Q: What is the target, and where does the binder sit?

A: The target is the flagellar secretion chaperone FliS from an Acidobacteriota bacterium. The site is mostly helical, with some loop residues, and mixes hydrophobic side chains with charged ones.

Q: The target sequence is: MSETAALHARNAYNACHIGLEDPVGLVVRLYEGLISFLGRGAEALEQQDFKRAAEAIGRGLDIVGALQATLDLDKGGEVAANLDRLYDWMRREVLTAHLHRDAGAVRRVVELVTPLRDAWSEARTRAPESPPPAETAP

The starting minibinder, 66 residues long, is: MSFEEFLEVLAELREKVVKKGEDPEDVKKEIVKRIRKKHGDEVADKMEPLLDILIEILEEEMEESQ

Modelled complex:
């Protein structure tokens, strides 16, 4: 009785531990945050609420900058280099769109983030083969 | 820094903040200090605001599970 209960508790702990240590799930949540922040930024631009636009876009840029900083350009090969160029382009495009108060341009960047989020979500449900390549962006 | 190291940071953040209940700001400061020492100021400065966002995400998850 007591040993069976201990085994059940250990098995439940291991299952929770594995689920609670899903860092790829947090990566998916970061891309979701990026989509949300940029979308809110675009909406704020349309409403001419430039303070809210700057705050939301700034948080989106924080995510992009950090994701770019996680790339190992020396060891990550062509995939890392492609993602680095994509993140660099995204940051420049969002900054330009914000300066020009161009909500449509911000939304076009969101369209490029969406397949990246989806690629990470798909990778989470399968054995990882490689990070999503930059060329999967539209 | 490497993406593998980043995933380790994400796992550490979840473990210490959610599982062990450590103060999120203290955990963040500890992680940022380690990143700054290993990877320099530029990387650490980019990671700190991301850790703020991650803590918000984790706090939302804990509220949803209650």

How do they meet?

A: Binder helix 1 lies against target P23, L26, V27, T70 and W120. Helix 3 covers target L30, F37, I63 and A66 and forms salt bridges with R29 and R59. However plausible, all structures and binding effects here are computed, not measured. Each variant is built on and compared with the best design so far, called the reference.

Q: Binder M47, in helix 3, rests against target A66. Does M47I show enhanced predicted affinity over the starting design?

A: No, greatly diminished. The variant has no reliable bound position, so its contacts are unknown. Isoleucine branches close to the backbone and may fit poorly where flexible methionine lies against the target helix.

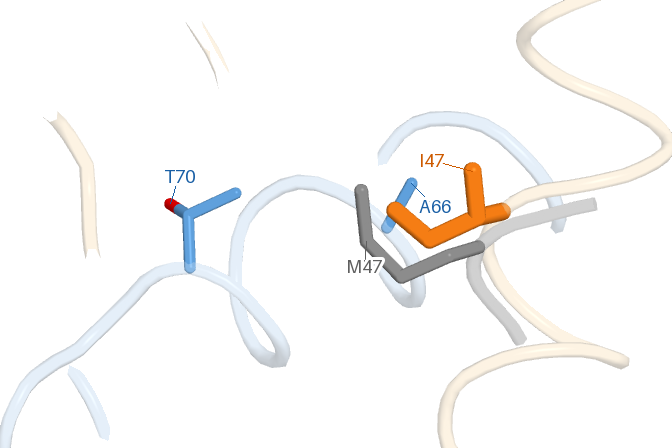
M47I beside target A66 and T70, with the old side chain gray, the new one orange and target residues blue. Here and below, any dashes link polar atoms that lie close in one sampled model; the description keeps to bonds found in a majority of the models.

Q: Binder L50, also in helix 3, contacts target L30, I63 and A66. What is the expected effect of L50A?

A: It is expected to enhance binding, and this variant becomes the reference. A50 only grazes target D62 and A66, so new contacts do not explain the gain. Perhaps leucine crowds this spot and alanine lets the helices settle more comfortably.

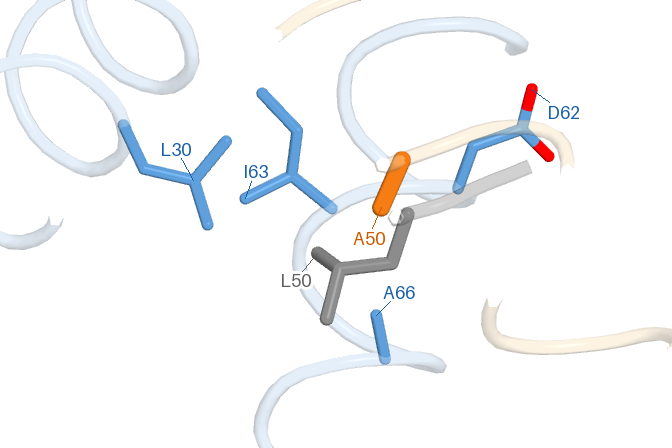
L50A with target L30, D62, I63 and A66.

Q: Binder loop residue S2 brushes target T70 and D72, while E61 in helix 3 lies along target R29 and forms a salt bridge with it. Is S2N/E61D predicted to outperform the reference?

A: No, they perform alike, and neither swap is kept. N2 makes the same faint contacts. D61 retains the salt bridge without the packing, and binder M47 picks up target A69. Charge may matter more than length at position 61.

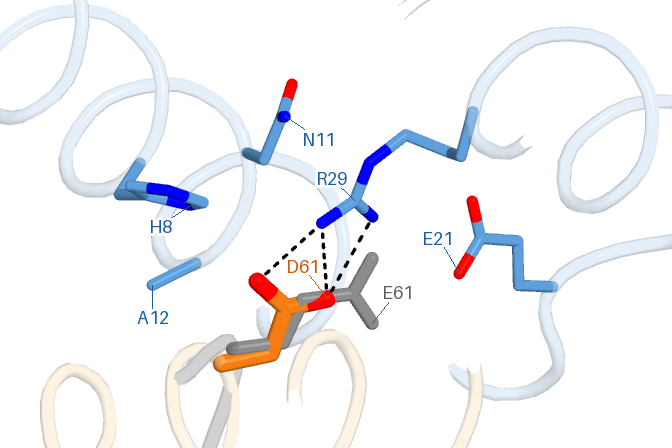
E61D with target E21 and R29 among the residues drawn, the old binder laid onto the new pose.

Q: Binder M1, in the opening loop, lightly touches target A69 through D72, and L10 in helix 1 sits against target P23 and L26. How should M1H/L10F rank in predicted binding?

A: Far below the reference. No dependable bound arrangement emerges. A phenyl ring may be too bulky for the space beside P23 and L26, although the effect of M1H cannot be separated out.

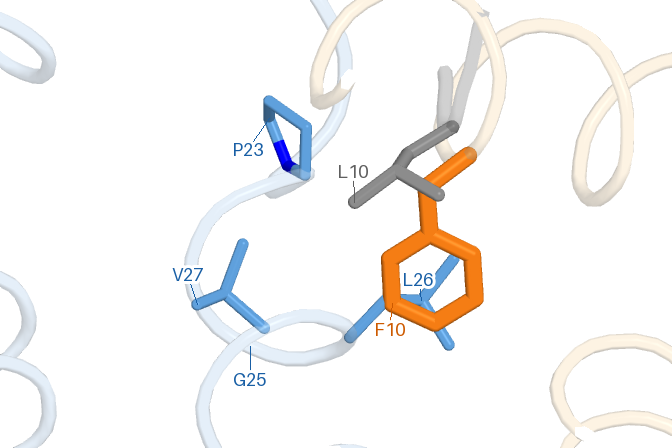
L10F near target P23, L26 and V27, with the variant laid onto the earlier design's pose.

Q: Binder E4 in helix 1 contacts target A15, and I57 in helix 3 contacts target R29. Does E4F/I57V show enhanced predicted affinity?

A: No, sharply diminished. F4 finds no lasting partner, V57 still meets R29, and binder M47 gains target A69. Losing the A15 contact or shortening the side chain against R29 could each be costly.

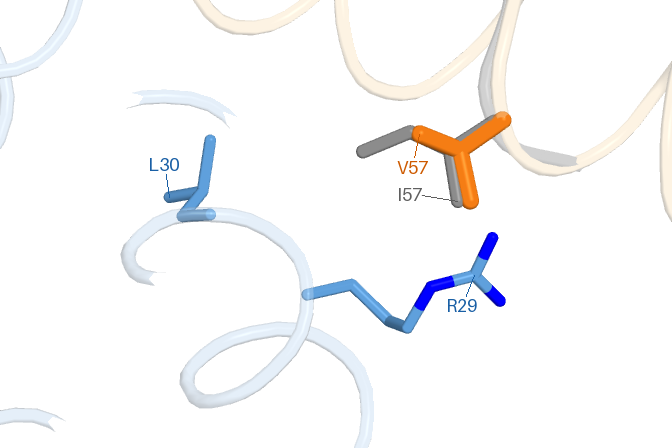
I57V beside target R29 and L30.

Q: Binder L54 in helix 3 presses on target L30. What should L54M do to binding?

A: It is expected to diminish binding. M54 reaches both L26 and L30 of the target, but binder L58 loses its contact with L26. The longer, more flexible side chain may disturb packing that leucine supports.

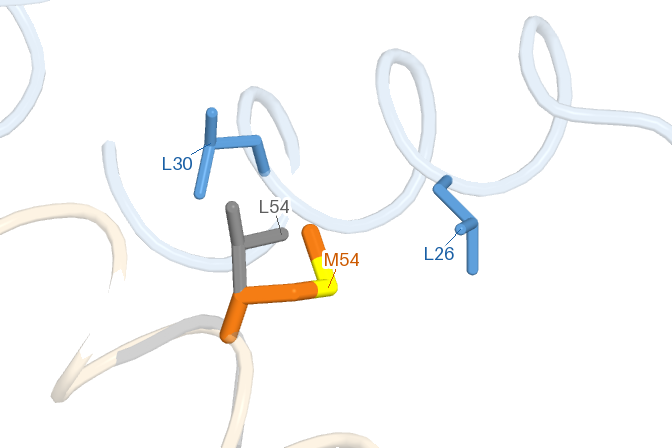
L54M with target L26 and L30.

Q: Binder L54 meets target L30, and L58, a helical turn along, meets target L26. Is L54R/L58H predicted to outperform the reference?

A: No, it underperforms by a wide margin, and the binder cannot be placed with confidence. Putting charged and polar groups against the target's leucines probably spoils a hydrophobic patch, though each swap's share is unknown.

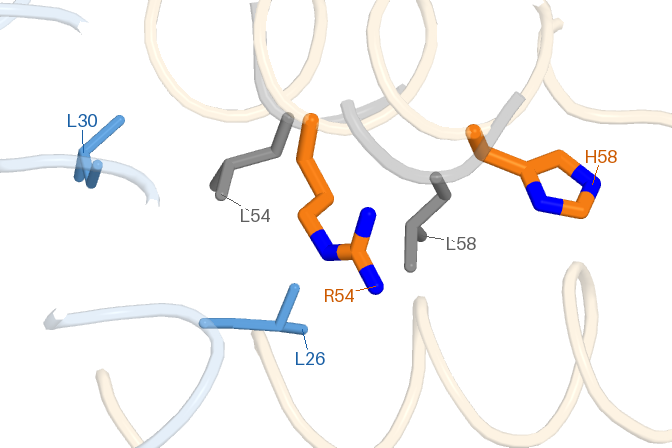
L54R/L58H near target L26 and L30, with the variant laid onto the earlier design's pose.

Q: Binder F3 in helix 1 touches target H8, A12, V27, T70 and W120, with a backbone hydrogen bond to T70. K46 in helix 3 lies over target G65 and A69. Where does F3M/K46R rank in predicted binding?

A: Above the reference, so it takes over, with L50A carried along. M3 keeps A12, T70, W120 and the backbone bond. R46 keeps G65 and A69 and adds a hydrogen bond to target Q68, despite approaching the positive charge of target R91. Binder M1 gains a backbone hydrogen bond to A69, and M47 also settles against A69. Arginine's reach, methionine's flexibility or both may help, but neither swap is tried alone.

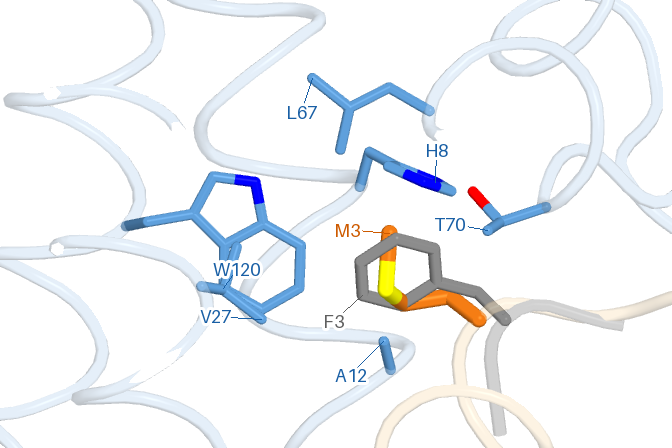
F3M among target H8, A12, V27, L67, T70 and W120.

Q: Binder S2 still only skims target T70 and D72. Does S2N alone enhance predicted affinity?

A: No, it is comparable, and serine stays. N2 rests on D72, while the backbone bond between binder M1 and target A69 disappears. The gain and loss may cancel.

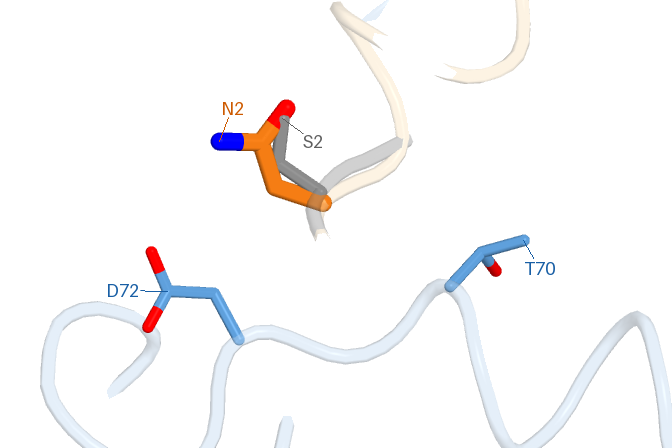
S2N beside target T70 and D72.

Q: Binder M47 now contacts target A66 and A69, and L54 contacts target L30. What is the expected effect of M47L/L54F?

A: It is expected to diminish binding greatly. L47 has no stable contact, and F54 meets target L26 instead of L30. Binder L7 moves from target V24 to V27, L10 loses target P23, and M1 loses its bond to A69. Both swaps are hydrophobic, which suggests a problem of shape at one position or both.

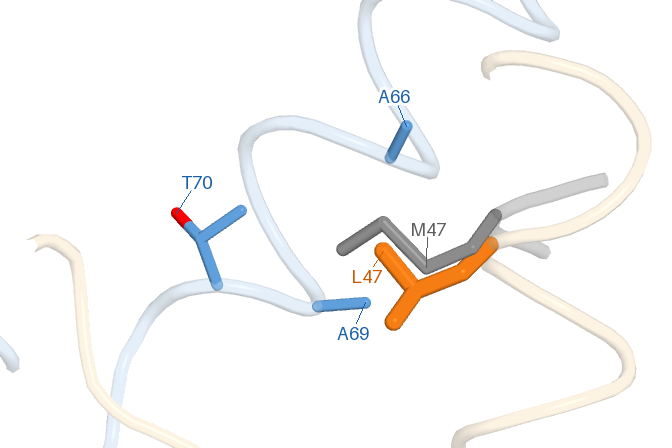
M47L with target A66, A69 and T70.

Q: Binder K19 in helix 1 leans on target E21 and forms a salt bridge with it. Is K19E predicted to bind better than the reference?

A: No, they perform alike, and lysine stays. E19 makes no consistent contact, but binder R14 gains packing and a salt bridge with target D22. That new pairing may compensate for the lost one.

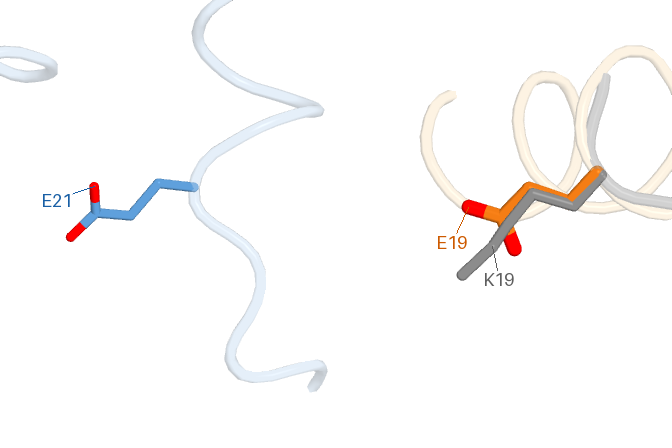
K19E and target E21.

Q: Binder R14 in helix 1 contacts target E21 and L26 and hydrogen-bonds to the E21 backbone. How should R14H rank in predicted binding?

A: Below the reference. H14 scarcely reaches target D22 and L26, and binder K19 loses its salt bridge, although M47 gains target T70. Histidine is probably too short to anchor this target loop as arginine does.

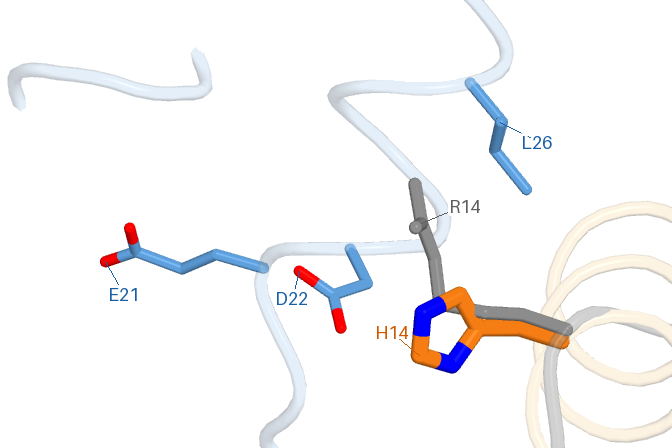
R14H near target E21, D22 and L26.

Q: With binder K19 paired to target E21 and L54 against target L30, does K19E/L54M show enhanced predicted affinity?

A: No, diminished. E19 sits near the like charge of E21, and M54 spans target L26 and L30. Binder L7 gains target C16, but M1, L10 and L58 lose their respective links to target A69, P23 and L26. Given the earlier single swaps, L54M is the likelier cause.

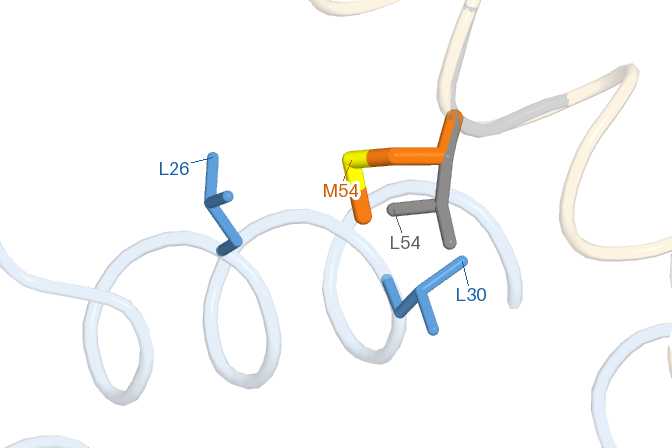
L54M, in the K19E/L54M variant, with target L26 and L30.

Q: Binder E8 in helix 1 touches target I18, and E61 has its packing and salt bridge with target R29. What is expected of E8Y/E61L?

A: It is expected to weaken binding severely. Y8 holds no steady contact, and L61 touches R29 but cannot pair with its charge. The missing salt bridge is a plausible cause, though losing I18 may contribute.

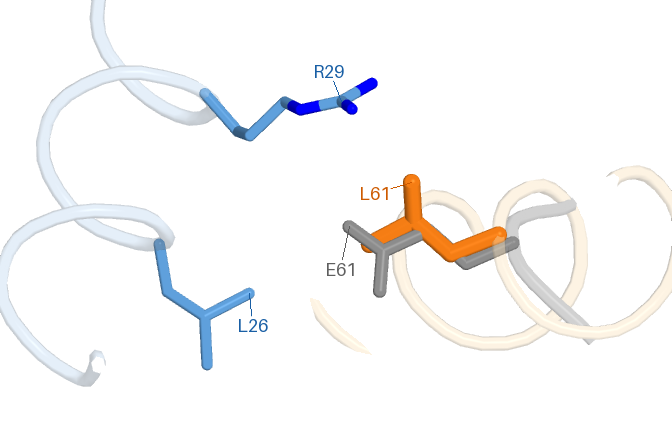
E61L beside target L26 and R29.

Q: Binder L10 sits on target P23 and L26, and E61 pairs with target R29. Is L10I/E61L predicted to outperform the reference?

A: No, it falls far short. I10 keeps the same partners and L61 meets target I18 and R29, but the binder shifts and the salt bridges from both position 61 and K19 are gone. This again suggests that R29 favors an acidic partner, although E61L is never isolated.

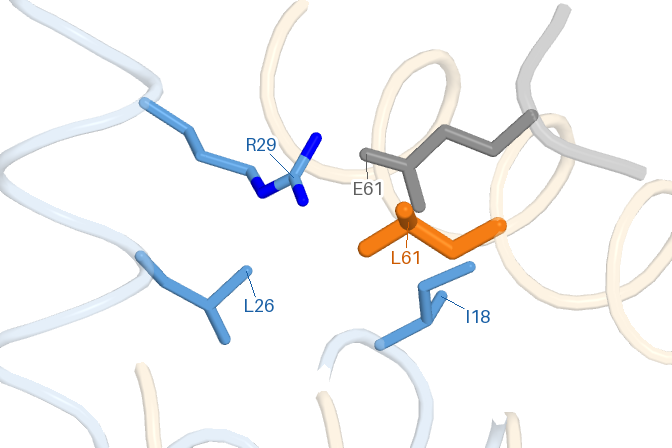
E61L with target I18, L26 and R29.

Q: In the reference carrying F3M/K46R, binder L54 still contacts target L30. Where does L54M alone rank in predicted binding?

A: Below the reference. M54 again touches target L26 and L30, while binder L10 loses target P23 and K19 loses its salt bridge to target E21. The lost contacts differ between variants, but methionine here seems consistently to unsettle other parts of the interface.

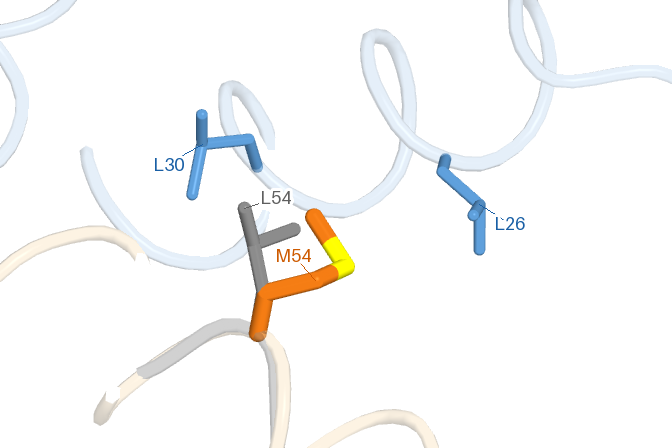
L54M as a single swap, beside target L26 and L30.

Q: Which design comes out best overall?

A: The one carrying F3M/K46R/L50A. It is predicted to bind far better than the start, and its interface is modelled with confidence. Its sequence is: MSMEEFLEVLAELREKVVKKGEDPEDVKKEIVKRIRKKHGDEVADRMEPALDILIEILEEEMEESQ

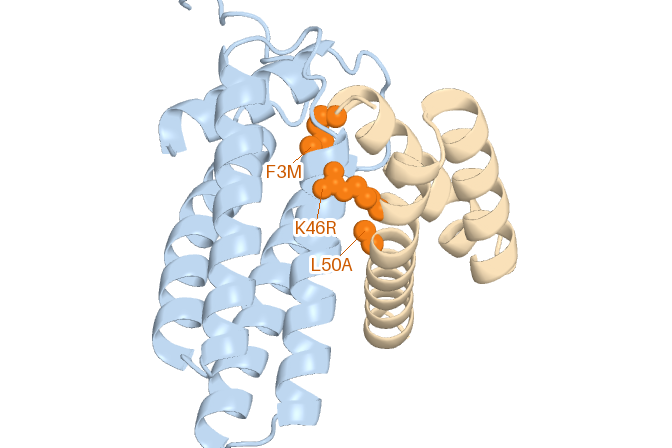
The whole final complex, with the target pale blue, the binder pale orange and the side chains changed by F3M/K46R/L50A as orange spheres.

Q: What does this target want from a binder?

A: The predictions favor a closely fitted hydrophobic center where more bulk is not always better. That means small alanine at binder position 50, methionine at 47 against target A66 and A69, and leucine at 54 against target L30. The best design also keeps L10 and L58 against target L26, though both are changed only in paired swaps. Methionine at 3, near target W120, and arginine at 46, bonded to target Q68, are favored as a pair.

Around that center, the predictions favor arginine at binder position 14 to reach the backbone of target E21, and probably an acid at 61 for target R29, with glutamate or aspartate serving. Binder F6, I53 and E56 also line the interface but go untested, while positions 2 and 19 tolerate the swaps tried.

The swaps most clearly disfavored are M47I, L54M and R14H. Paired swaps also suggest avoiding aromatic rings at binder positions 4, 8, 10 and 54, polar groups against the target's leucines, and loss of the negative charge at 61.